The binder covered a mostly helical surface near the C-terminal end of a nuclease-related domain-containing protein from Aliicoccus persicus, where tyrosines and aliphatic side chains lay among charged ones. All structures and binding effects described here came from computation, and none were measured.

Target sequence: MIREQREKLQIYEFLYNRLPFSDEEQKELEVLREQEELEAQFEQQLTQIKLDNIEVMWHCSFDDQHSEDIVNVMLATDYCYYLFVLKDLKGTHSINAFNILVNGNNDPVINLHQSKEIYEHFRRTLIDEGKYQRPIILKYVVMNPRFEIRGKGSEVLLRYDDLPYYLKAIESAAKIRKKYRRPL

Starting sequence of the 63-residue minibinder: MNEVEKLEEFLKGKSLEEAEQILERESEKVIERGGLSSSESRELFQALIDYVYKKMEEEEAKQ

A model of the two together, with the target as the first chain:
Amino acid sequence: MIREQREKLQIYEFLYNRLPFSDEEQKELEVLREQEELEAQFEQQLTQIKLDNIEVMWHCSFDDQHSEDIVNVMLATDYCYYLFVLKDLKGTHSINAFNILVNGNNDPVINLHQSKEIYEHFRRTLIDEGKYQRPIILKYVVMNPRFEIRGKGSEVLLRYDDLPYYLKAIESAAKIRKKYRRPL
Amino acid sequence: MNEVEKLEEFLKGKSLEEAEQILERESEKVIERGGLSSSESRELFQALIDYVYKKMEEEEAKQ
């Protein structure tokens, strides 16, 4: 519904100017700030669609065993859960033979196989809560327009320029299906 | 005629329900594939949305 900053970020921003931060705490604050900026950009994109048929949930968790906040936002319609993992990547990248997104120096950036692990953890969470009734689609969204892929892309990667159209596709599909009340 | 105009002319021959089904199918393709291959494809998809939503609004106004 209404997006709020992560509680941990709010605490760190308050303490940052008042207490010394270790190098580790400083790095964590930088990650939290980057995630906040990405979510604000995504939220701005959501203003371009109508949310009448879409529930928005921020800061989704997999389960307690991993305690990582990997999925930034979920859009839920009556027919599907759409999971988004937001990334800020720029410059030329490629996908190697191991299905890993690498940068221009061949440094690994995203293990695209992990999309299946994120999917399965979320699916199990819904099953455990008695709520698994809809398909789940997961995308890594690169929120930087200067990101380029050389060669073959991937269906789990969504580029900045495609995000507005992806969101409109979700909106229109949800609207039409609800009008005709069709099951999945 | 450019591609958007060809699309709109094609859609004029369809009922609202048929046009909605076309939009739903194309939306599901975008969702599955994670985007569109070109700016031209994005323009066509937007034109499809605009046409169908406009026709929905016109039909509602007749109520």

The binder's second and third helices, and the loop joining them, lay mainly against the target's Asp161 to Tyr180. Each round made one replacement in the parent sequence, the best design up to that point, and was judged against it.

Round 1 tested L23H in the second helix, where Leu23 packed against the target's Ser172 and Ile176. Under this variant, interaction with the target was predicted to be disfavoured. Histidine kept both neighbours and hydrogen-bonded to Ser172, but the binder's Glu20 lost its salt bridge to the target's Lys179. A polar ring probably suited Ile176 less well than leucine did.

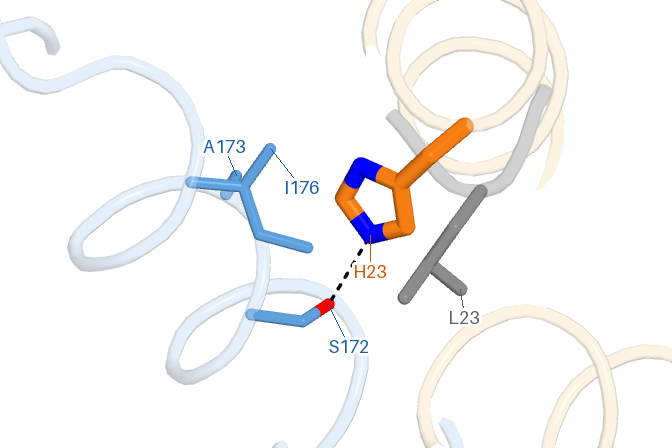
L23H beside target Ser172, Ala173 and Ile176, with the old side chain gray, the new one orange and the target's residues blue. The close-ups each come from a single predicted structure, whose polar contacts are dashed; the description keeps to bonds found in a majority of the models.

Round 2 made F45I in the third helix, where Phe45 rested on the target's Tyr165 and Ala169. The binder bearing F45I underperformed the parent sequence in the prediction. Isoleucine only grazed Tyr165 and missed Ala169, suggesting that hydrophobicity could not substitute for the ring's reach and breadth.

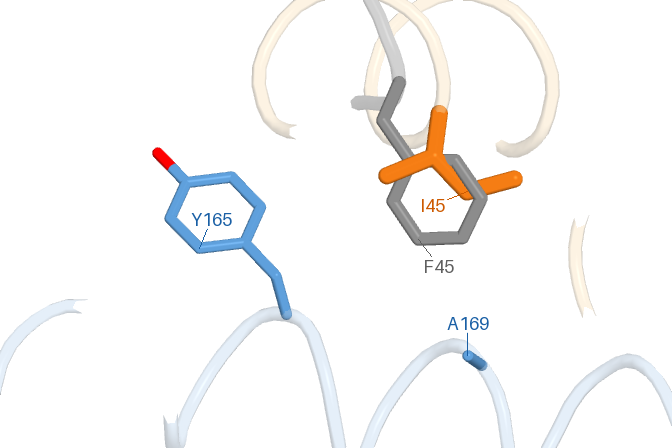
F45I with target Tyr165 and Ala169.

Round 3 reversed a charge with E17K, at a second-helix glutamate that leaned on the target's Tyr180. The change seemed to do nothing to predicted binding and was not kept. Lysine leaned on the same ring, so a long side chain may have mattered more than its charge.

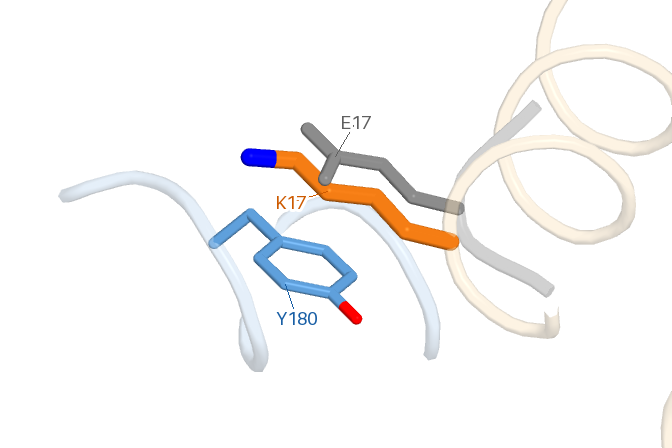
E17K with target Tyr180.

Round 4 introduced R42I in the third helix. Arg42 packed on the target's Asp161 and Tyr165 and formed a salt bridge with Asp162. Applied to the parent sequence, R42I strongly disfavoured modelled binding. The binder adopted a different pose, with Ile42 against the target's Ile137. The lost charge pair had probably helped fix the original orientation.

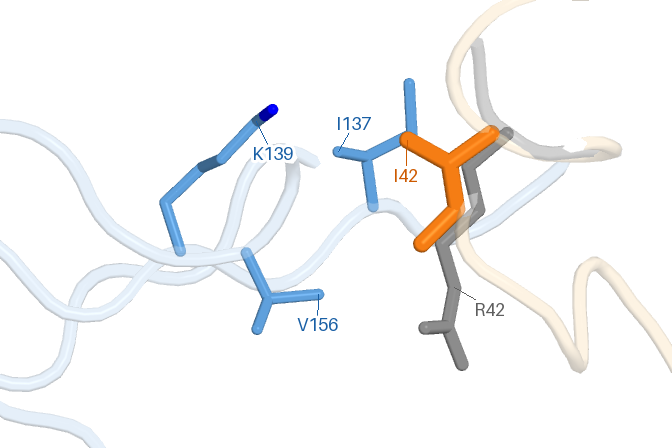
R42I with target Ile137, Lys139 and Val156, the old binder laid onto the new pose.

Round 5 shortened a second-helix side chain with E20D. Glu20 lay against the target's Ile176, Lys179 and Tyr180, with a salt bridge to the lysine and a hydrogen bond to the tyrosine. When E20D was applied, contact with the target was expected to weaken sharply, and the binder could not be placed reliably. Aspartate kept the charge but was presumably too short to serve the same partners.

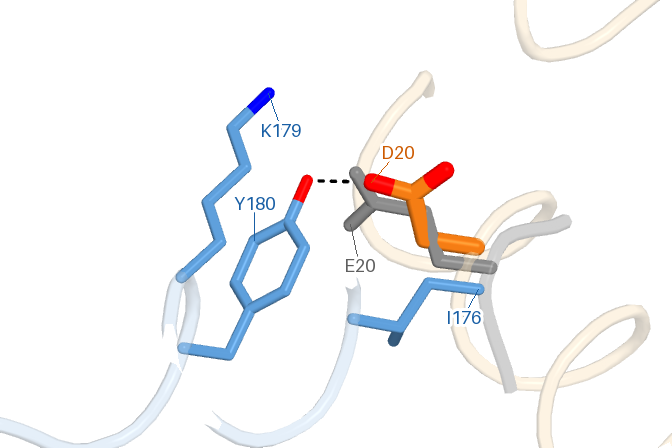
E20D with target Ile176, Lys179 and Tyr180.

Round 6 returned to Phe45, which covered the target's Tyr165 and Ala169, with F45V. Under this variant, the computed interaction was heavily disfavoured, and no dependable pose emerged. Valine is smaller still than isoleucine and likely left more of the patch bare. Both are also branched next to the backbone, which helices accommodate less readily.

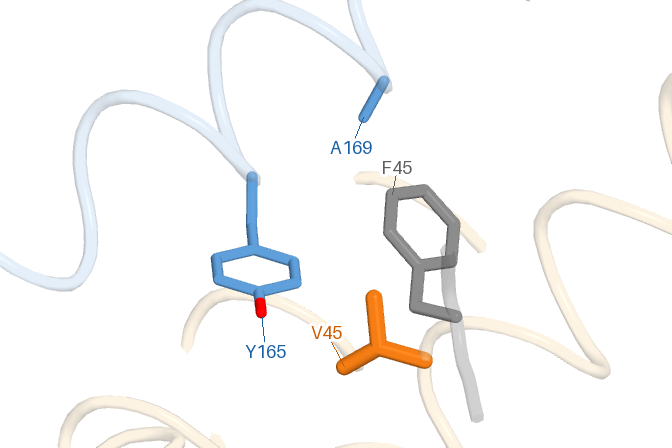
F45V with target Tyr165 and Ala169.

Round 7 tested Y53A in the third helix. Tyr53 hydrogen-bonded to the target's Glu171 and packed on Glu171, Ser172 and Lys175. The binder bearing Y53A was predicted to perform like the parent sequence, so the tyrosine stayed. Alanine made no lasting contact, which suggested that Tyr53 contributed less than its interactions implied.

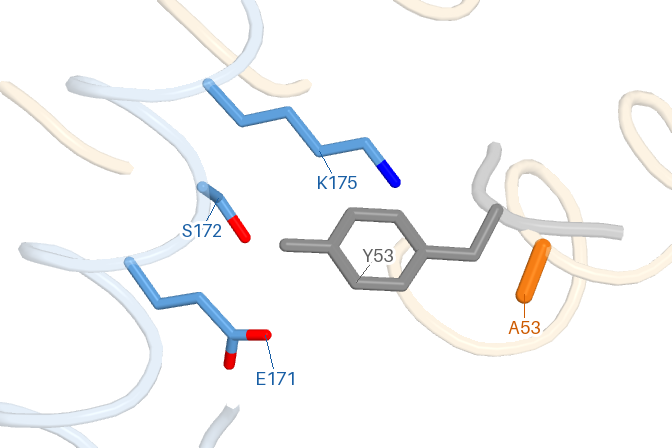
Y53A with target Glu171, Ser172 and Lys175.

Round 8 made E17D, again at the glutamate resting on the target's Tyr180. The change seemed to hurt modelled binding. Aspartate still touched Tyr180 and even added a hydrogen bond, so the contacts did not explain the decline. Since lysine had been tolerated, aspartate's short reach or lower helix propensity may have been responsible.

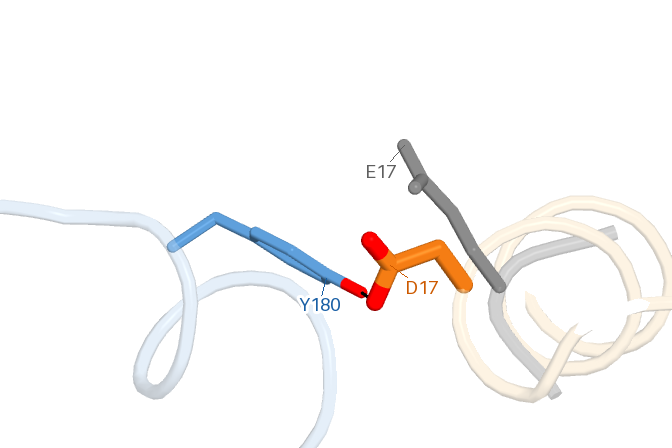
E17D with target Tyr180.

Round 9 moved to the connecting loop with S37G, at a serine that had no steady partner on the target. Applied to the parent sequence, S37G favoured predicted binding and was carried forward. Gly37 just brushed the target's Asp162, while the binder's Gln46 lost hold of the target's Lys168. The contacts hardly accounted for the gain, but glycine's backbone freedom may have let the loop settle more comfortably.

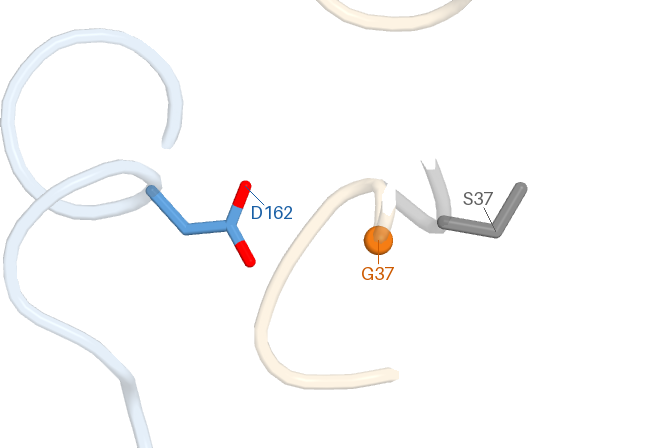
S37G with target Asp162.

Round 10 tried R42K. In the new parent sequence, Arg42 still paired with the target's Asp162 and packed on Asp161 and Tyr165, and it also sat near the like-charged Arg159. When R42K was applied, predicted binding persisted about unchanged, and arginine was retained. Lysine preserved the salt bridge and the Tyr165 packing. Set beside R42I, this pointed to a need for a long, positive side chain.

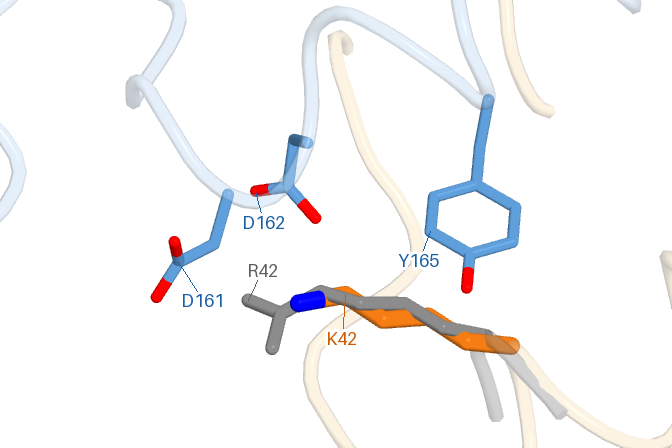
R42K with target Asp161, Asp162 and Tyr165.

Round 11 made E32K in the second helix, where Glu32 had a backbone hydrogen bond with the target's Lys139. Under this variant, the modelled interaction was essentially unaffected, and the replacement was dropped. Lys32 made the same bond, as might be expected of a contact that did not use the binder's side chain.

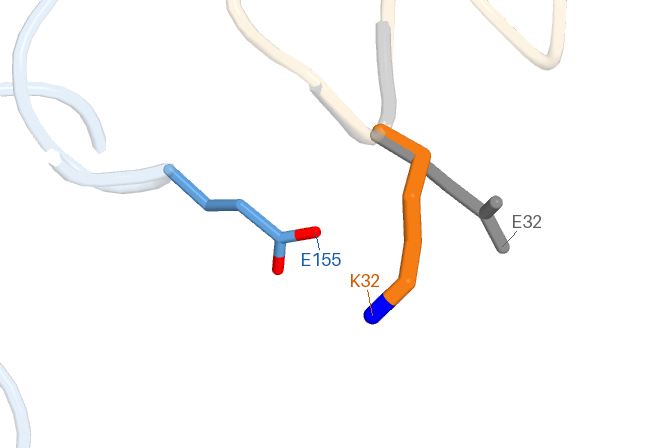
E32K with target Glu155.

Round 12 introduced E20R at the glutamate that engaged the target's Ile176, Lys179 and Tyr180. The binder bearing E20R fell far below the parent sequence in predicted binding. Arginine touched only Tyr180, and a new salt bridge from the binder's Glu60 to Lys179 did not compensate. Together with E20D, this suggested that the site needed both glutamate's length and its negative charge.

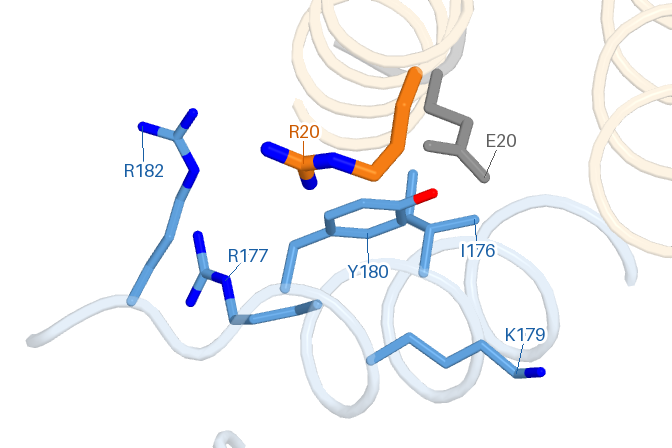
E20R with target Ile176, Arg177, Lys179, Tyr180 and Arg182.

Round 13 tested G34I in the loop, where Gly34 lightly touched the target's Lys139, Glu155, Leu157, Leu158, Asp162 and Tyr166. The change seemed to hurt computed binding badly, leaving the binder's placement uncertain. These close surroundings probably had no room for a branched side chain, and the turn may also have required glycine's flexibility.

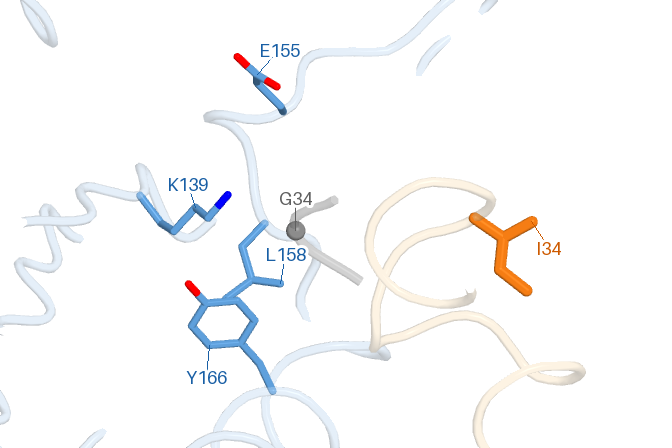
G34I with target Lys139, Glu155, Leu158 and Tyr166, the variant laid onto the earlier design's pose.

Round 14 made S27Q in the second helix. Ser27 sat against the target's Ala169 and hydrogen-bonded to Ser172. Applied to the parent sequence, S27Q was predicted to disfavour binding severely. Glutamine kept those contacts and bonded to the backbone of the target's Ala173, but the binder's Glu17 and Glu20 lost packing. The extra bulk likely wedged the helices apart.

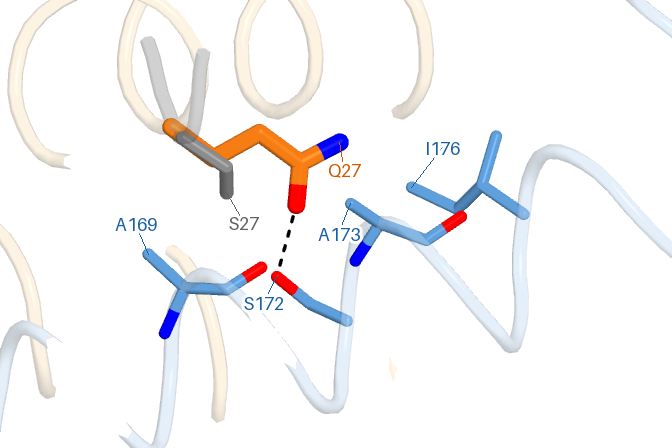
S27Q with target Ala169, Ser172, Ala173 and Ile176.

Round 15 tried L36P in the loop, where Leu36 packed on the target's Tyr165 and made a backbone hydrogen bond with Asp162. When L36P was applied, contact with the target was expected to strengthen, and the variant became the parent sequence. Proline, which has no backbone NH to donate, packed against both residues, and neighbouring Gly37 now made a backbone bond to Asp162. The rigid ring may have held the loop in a shape that fitted the target.

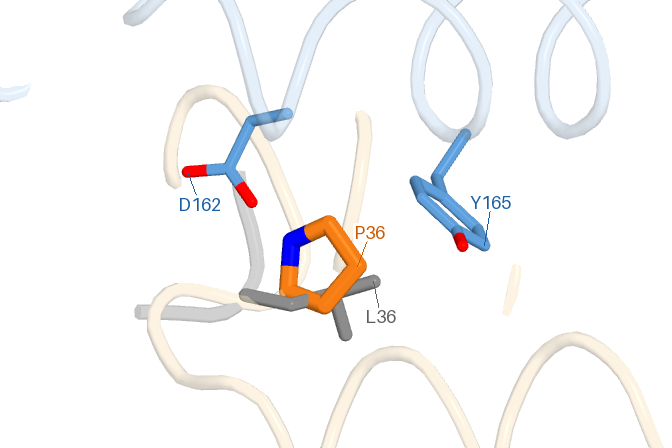
L36P with target Asp162 and Tyr165.

Round 16 made S27V at the serine facing the target's Ala169 and Ser172. Under this variant, the predicted interaction was strongly disfavoured. Valine barely reached the target's Ala169 and Ala173 and could not hydrogen-bond to Ser172, while the binder's Glu24 lost its salt bridge to the target's Arg177. As with glutamine, a side chain bulkier than serine appeared to disturb the close approach of the helices.

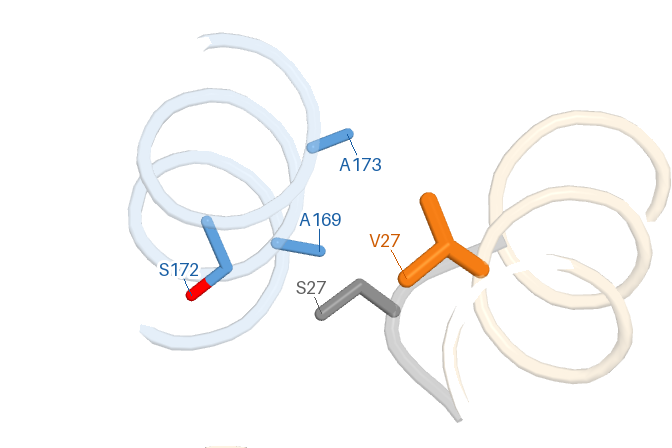
S27V with target Ala169, Ser172 and Ala173.

The best design overall carried S37G+L36P. It had a confidently modelled interface and was predicted to bind far better than the starting design.

Final sequence: MNEVEKLEEFLKGKSLEEAEQILERESEKVIERGGPGSSESRELFQALIDYVYKKMEEEEAKQ

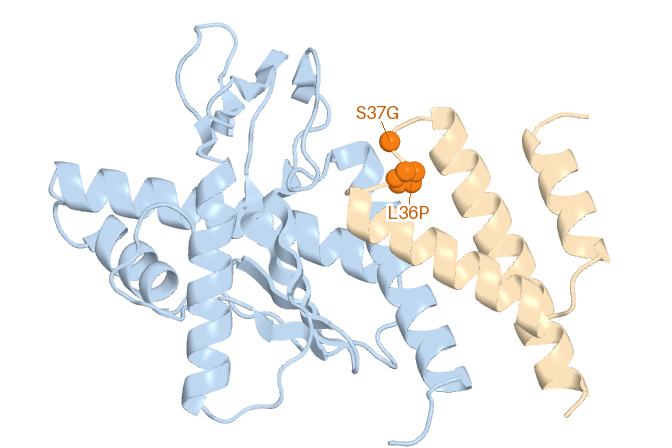
The final complex, with the target pale blue, the binder pale orange and the side chains that differ from the start as orange spheres.

Against this target, the predictions favoured a binder with a charge pair near each end of the covered surface: Glu20 facing the target's Lys179, and arginine or lysine at binder position 42 facing Asp162. Between them, they favoured Leu23 on the target's Ile176, the large ring of Phe45 over Tyr165 and Ala169, and the small, polar Ser27 beside Ser172. The binder's Ile31 also packed among the target's Tyr82, Tyr166, Ala169 and Ile170, but was never varied.

Both predicted gains came from the loop, which did best with Pro36 and Gly37 near the target's Asp162 and with Gly34 left in place. Binder positions 17 and 32 tolerated lysine, and position 53 tolerated alanine. The models argued against added bulk at 27 or 34, a polar ring at 23, aspartate at 17, a shorter or positive side chain at 20, a hydrophobic one at 42, and smaller branched ones at 45.